Engineer: What is the target?

Analyst: An Actinomycetes protein of the AbiEii/AbiGii nucleotidyl transferase toxin family, possibly just one domain of it. The site consists of helices and adjoining loops.

Engineer: The target sequence is: MCWSTSRSTRRPTGHQTASVAGPTFGLEEHAGRKVIALFDRGEARDFADVYVLAQRYDKDRLLAWAAEVDAGFSLAVFADMTGAVSRFGDDELPVNAEETAALRKFFTAWAAELRTPES

Our starting 90-residue minibinder is: SSLERNSRIIVQRLDFYEEFVAESEAAAGRPSEELDRLLENALDITLSLAIGVRAGSVDDEFISSLRAEAKEKGISDEAFQQLIDIVRNN

In silico complex, binder last:
Amino acid sequence: MCWSTSRSTRRPTGHQTASVAGPTFGLEEHAGRKVIALFDRGEARDFADVYVLAQRYDKDRLLAWAAEVDAGFSLAVFADMTGAVSRFGDDELPVNAEETAALRKFFTAWAAELRTPES
Amino acid sequence: SSLERNSRIIVQRLDFYEEFVAESEAAAGRPSEELDRLLENALDITLSLAIGVRAGSVDDEFISSLRAEAKEKGISDEAFQQLIDIVRNN
């Protein structure tokens, strides 16, 4: 039988109580919230945010964190939202023209991947 | 490309900037219940910088505009300058 110490002595100094009702708002929750913003709202900036975060995080991690942030997260709905990138003109996306093409390709490929379970 | 690499460096440094910004804003006397919002705003500003770097758009006009947005979102000038210093190191 392995015992583990349950005493919480690893609190960061005071900030945990002060910043925290759920303290460590951090990189994973932030990334998940950006995916949820795209899922719920789908504005041009939401696409750009997730596009850049994908430089650091694998797509599967981004989706897992979104599901942790919002129990209503649905991959099928998210795939539909990523396909909706086509509704924006190039001047509406907050990247330059060369990056606009890459951003659209990234999301259309992601949407197709999510809709093909055996991809 | 050097633009993709620099953007990746900024995104990869988010955890350093996250802690620095939180401590700097706490030192400025912000209520602790707002620190999560300030942290989210700081990470959003960092993403905006990464997007601008990727787009090849980081000139004085871009930085001035981003600084104004950061100020509107409650980010101190010191915290914003620390973010910009990341770009200068590349």
């Amino acid at each position: 039988m392995c015992w583990s110490t349950s005493r919480s002595t690893r609190r960061p100094t005071g900030h945990q109580t002060a910043s925290v009702a759920g303290p460590t708002f951090g990189l994973e929750e932030h990334a998940g919230r950006k995916v949820i913003a795209l899922f719920d709202r789908g504005e041009a900036r939401d696409f750009a945010d997730v596009y850049v975060l994908a430089q650091r995080y694998d797509k599967d991690r981004l989706l897992a964190w979104a599901a942790e942030v919002d129990a209503g997260f649905s991959l099928a709905v998210f795939a539909d939202m990523t396909g909706a990138v086509s509704r924006f003109g190039d001047d509406e996306l907050p990247v330059n023209a060369e990056e606009t093409a890459a951003l659209r390709k990234f999301f259309t490929a992601w949407a197709a991947e999510l809709r093909t379970p055996e991809s | 490309s050097s633009l993709e690499r620099n953007s990746r460096i900024i995104v990869q440094r988010l955890d350093f900037y996250e802690e620095f910004v939180a401590e700097s804003e706490a030192a400025a006397g912000r209520p602790s219940e707002e620190l999560d919002r300030l942290l989210e705003n700081a990470l959003d500003i960092t993403l905006s910088l990464a997007i601008g770097v990727r787009a090849g758009s980081v000139d004085d006009e871009f930085i001035s505009s981003l600084r104004a947005e950061a100020k509107e979102k409650g980010i101190s000038d010191e915290a914003f300058q620390q973010l910009i210093d990341i770009v200068r190191n590349n």

How should I read the results?

Analyst: All structures and binding outcomes here come from computation, not measurement. Each step makes one swap in the incumbent, the best binder so far, and is compared with it.

Engineer: Take L47Y. In binder helix 2, L47 rests against target H30, K34, D49 and L53.

Analyst: It is predicted to destabilize the complex severely. No reliable pose emerges, probably because tyrosine's ring is too bulky for the space among those residues.

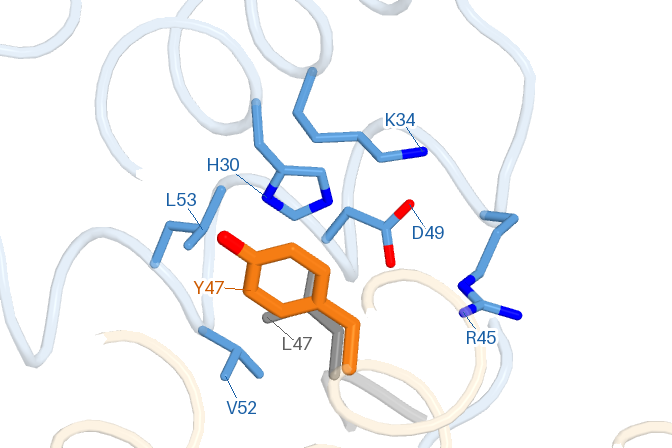
L47Y overlaid on the earlier pose near H30, K34, D49 and L53, with the old side chain gray, the new one orange and target residues blue. Each close-up shows one of several predicted models, with close polar atoms joined by dashes; only those that persist from model to model count as bonds in the text.

Engineer: What about R54K, also in helix 2? The arginine hydrogen-bonds to target Y51 and Q55 and forms a salt bridge with E99.

Analyst: This is expected to be a stronger binder and becomes the incumbent. Lysine loses the Y51 hydrogen bond but keeps the Q55 and E99 links, adding packing on target V52 and V95 and backbone hydrogen bonds with N96. Its slimmer tip may let the helix settle closer while retaining the charge.

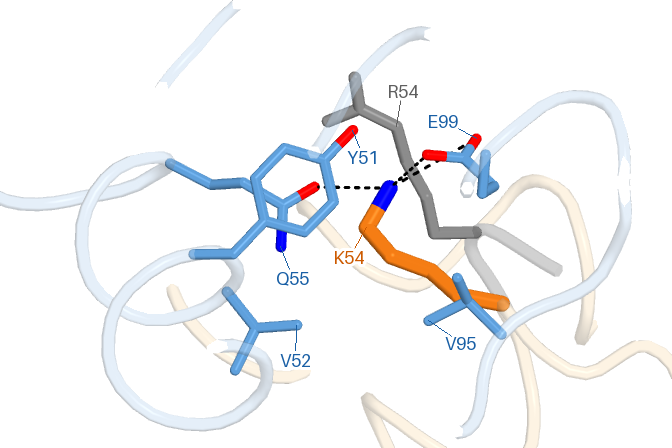
R54K beside target Y51, V52, Q55, V95 and E99.

Engineer: And R13D? In helix 1, R13 only grazes target R56.

Analyst: It is inferior by the score. Aspartate finds no lasting partner, and binder S7 loses its hydrogen bond to target Q55, though binder L47 gains contact with target V52. The cost may be indirect, since aspartate suits helices poorly.

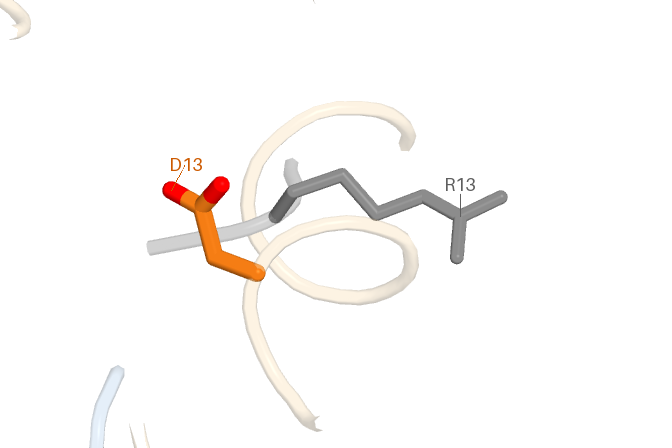
R13D with the old binder overlaid on the new pose and no target residue near enough to draw.

Engineer: How does L47N fare, in the spot against target H30, K34, D49 and L53?

Analyst: Expect a much weaker binder. The model cannot place it with confidence. Asparagine is close to leucine in size, but its polar amide likely cannot replace the hydrophobic packing.

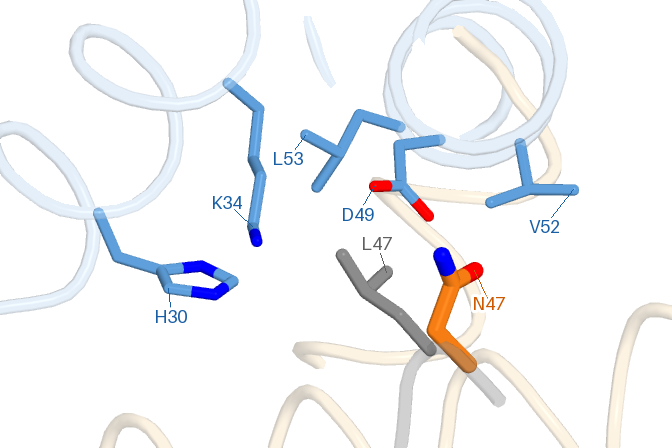
L47N overlaid on the earlier pose near target H30, K34, D49 and L53.

Engineer: In helix 1, L14 touches target L27. What does L14K do?

Analyst: The score puts it far below the incumbent. Its pose is uncertain, plausibly because a charge intrudes on a contact between hydrophobic side chains.

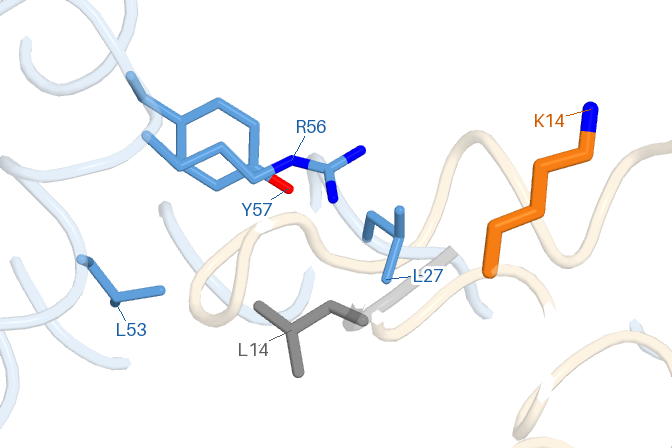
L14K overlaid on the earlier pose near target L27, L53, R56 and Y57.

Engineer: Consider K54E. The lysine lies along target Y51, V52 and V95 and bonds with Q55, N96 and E99.

Analyst: The prediction is a greatly destabilized complex, with no dependable pose. Arginine and lysine both pair with target E99, whereas glutamate would presumably repel it.

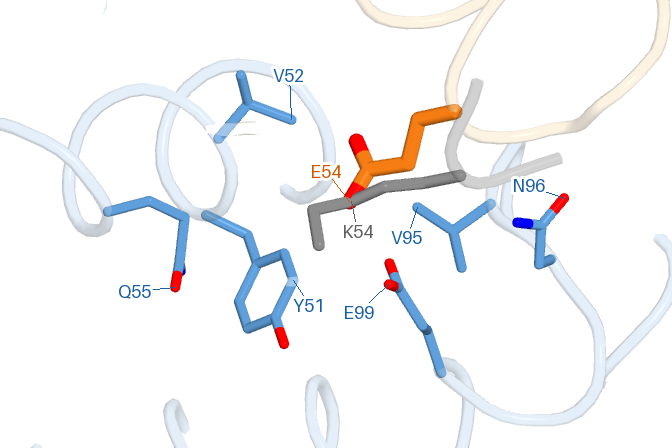
K54E among target Y51, V52, Q55, V95, N96 and E99.

Engineer: What of L43V, where the helix 2 leucine meets target L27 and H30?

Analyst: It is far inferior by the score. No convincing arrangement appears. Valine remains hydrophobic, but it is shorter and branches near the backbone, so it may not reach those partners.

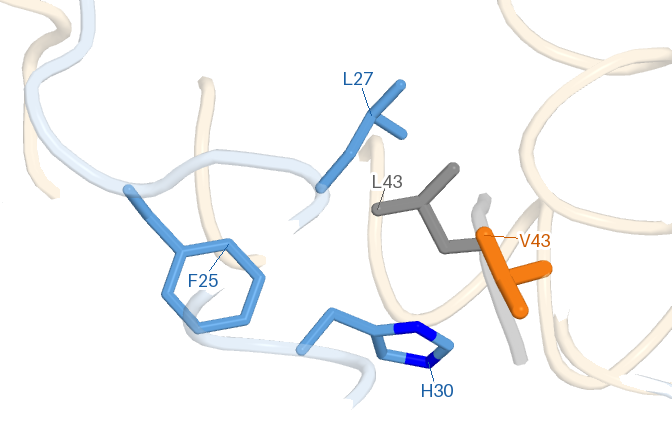
L43V overlaid on the earlier pose near target F25, L27 and H30.

Engineer: And L47V, replacing the leucine nestled among target H30, K34, D49 and L53?

Analyst: A much weaker binder is expected, again without a trustworthy pose. Taken with tyrosine and asparagine, this suggests the position needs both leucine's shape and its nonpolar character.

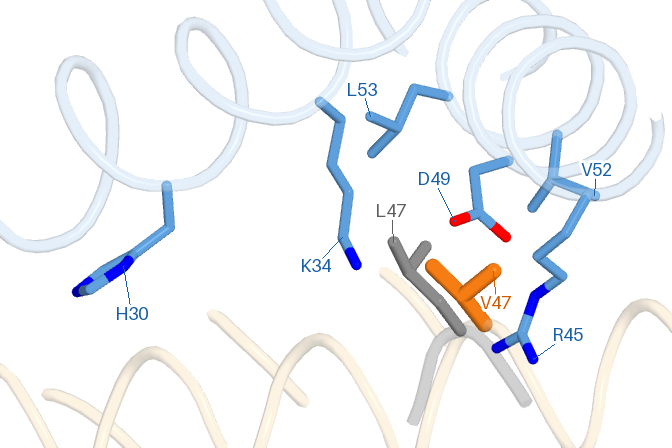
L47V near target H30, K34, D49, V52 and L53.

Engineer: In helix 2, D36 contacts target P23 and hydrogen-bonds to T24 and the backbone of F25. What happens with D36S?

Analyst: It is predicted to stabilize the complex greatly, so the incumbent now carries R54K/D36S. The pose shifts, and serine hydrogen-bonds to target H30. Binder S2 and L3 gain contact with target E98, and L3 also with E99, while binder V11 and Q12 lose backbone bonds to target R56. A small, neutral residue may permit a better overall seating.

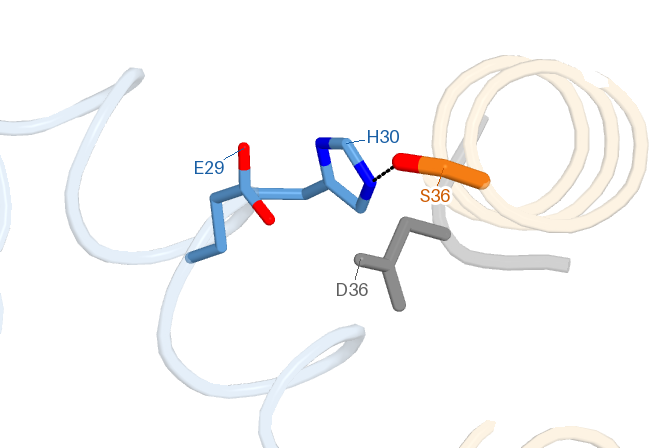
D36S near target E29 and H30, with the old binder overlaid on the new pose.

Engineer: How about D44R? This helix 2 aspartate forms a salt bridge with target K34.

Analyst: By the score, it is far inferior. The binder has no well-defined placement. Reversing the charge likely turns attraction to K34 into repulsion, with target R45 also nearby.

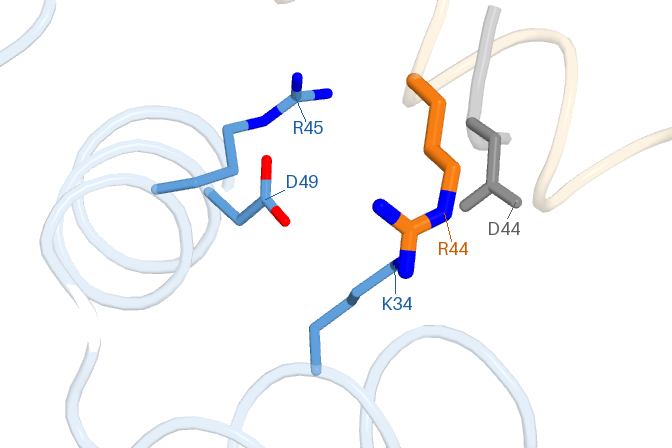
D44R overlaid on the earlier pose near target K34, R45 and D49.

Engineer: Take E25L in helix 1. The glutamate touches target P23 and hydrogen-bonds to the backbone of T24 and G26.

Analyst: That is expected to bind much more weakly. Leucine makes no persistent contact, the pose moves, and binder S2 and L3 lose their hold on target E98 and E99. Its side chain cannot accept hydrogen bonds, which probably removes an anchor at that loop.

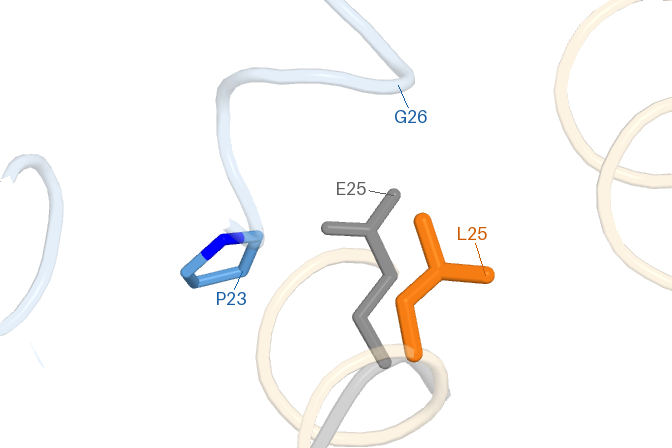
E25L near target P23 and G26, with the old binder overlaid on the new pose.

Engineer: In the current pose, L14 sits against target V52, L53 and R56. What does L14E give?

Analyst: A heavily destabilized complex is predicted, with no credible pose. Glutamate could in principle pair with R56, but both charges fare badly here, suggesting that hydrophobic packing matters more.

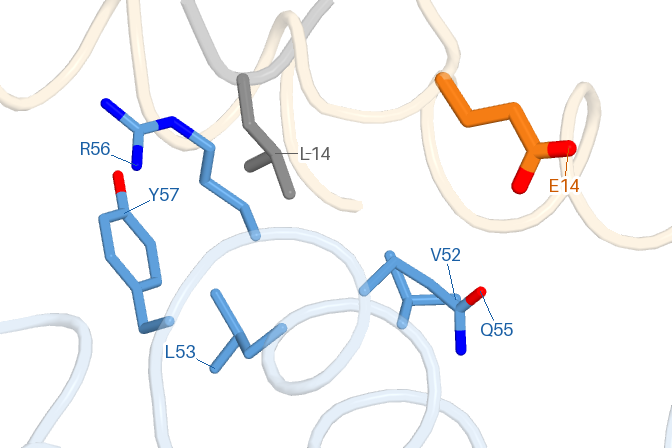
L14E overlaid on the earlier pose near target V52, L53 and R56.

Engineer: A55 in helix 2 just brushes target P94, V95 and N96. And A55L?

Analyst: It ranks as far inferior by the score. Leucine finds no steady contact, and the binder shifts. Its I51 loses packing on target R45, and its K54 on target Y51 and Q55. There may be too little room beside this loop.

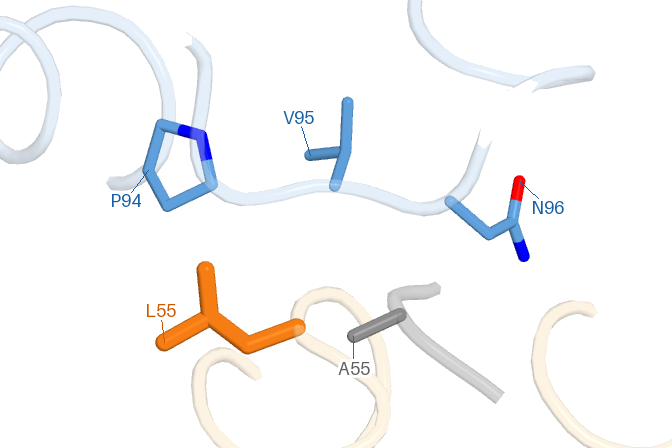
A55L beside target P94, V95 and N96.

Engineer: What about E40N? In helix 2, E40 leans on target H30 and forms a salt bridge with R33.

Analyst: It should be a much weaker binder, according to the model. No pose is assigned confidently. Asparagine is both shorter and neutral, so lost reach or lost charge could be responsible.

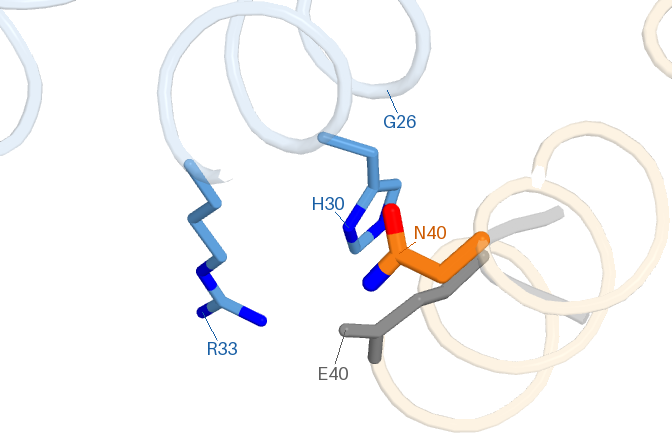
E40N overlaid on the earlier pose near target G26, H30 and R33.

Engineer: Consider L39I, where the helix 2 leucine only skims target G26 and H30.

Analyst: It is superior by the score and joins the incumbent. Isoleucine packs against both residues, and the pose shifts, bringing binder V21 onto target T24. Branching nearer the backbone may fit this surface more snugly.

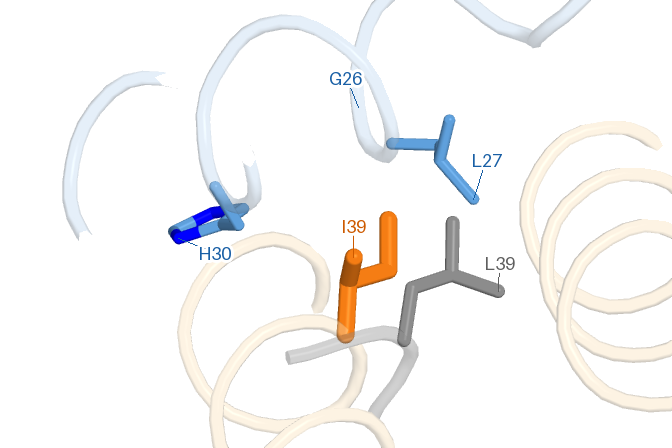
L39I beside target G26, L27 and H30.

Engineer: And S48D? The helix 2 serine hydrogen-bonds to target R45.

Analyst: It is predicted to destabilize the complex substantially. Aspartate does form a salt bridge with R45, but the pose shifts and, despite some gains elsewhere, binder L3 loses target E98, E99 and A102. The local attraction may come at the expense of the wider fit.

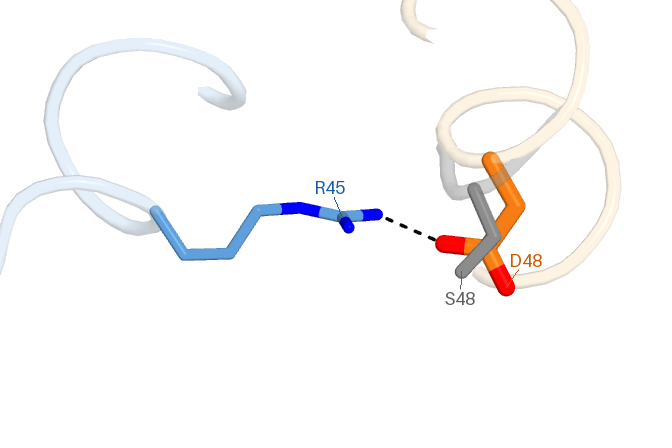
S48D beside target R45.

Engineer: Which design comes out best overall?

Analyst: R54K/D36S/L39I, which has a confidently modelled interface and is expected to be a much stronger binder than the start. Its sequence is: SSLERNSRIIVQRLDFYEEFVAESEAAAGRPSEELSRLIENALDITLSLAIGVKAGSVDDEFISSLRAEAKEKGISDEAFQQLIDIVRNN

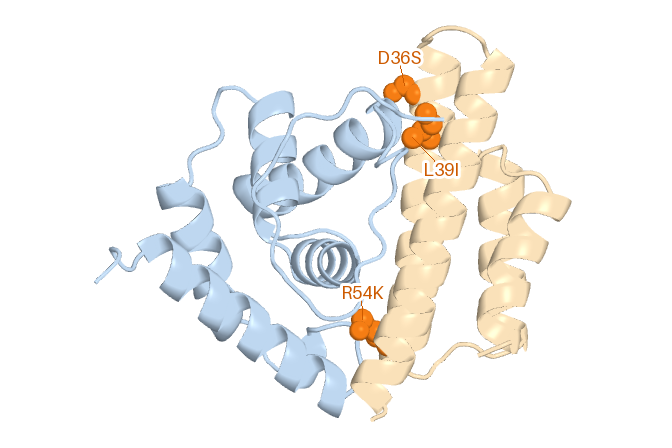
The final complex, with the target pale blue, the binder pale orange and side chains that differ from the start as orange spheres.

Engineer: So what does this target want from a binder?

Analyst: The predictions favor a closely fitted hydrophobic center: binder L14 and L47 against target V52 and L53, with binder I39 and L43 against target H30. Around it, they favor lysine at binder position 54 for target E99, aspartate at 44 for target K34, and glutamates at 25 and 40 for the target's G26 backbone and the area around H30. Small residues suit binder positions 36, 48 and 55, with serines hydrogen-bonding to target H30 and R45 and alanine beside the target's P94 loop.

They disfavor charging binder L14, shortening L43, changing L47's size or polarity, reversing the charge at 13, 44 or 54, and adding bulk at 55. Even a new salt bridge, as at 48, can accompany weaker predicted binding when the rest of the binder moves.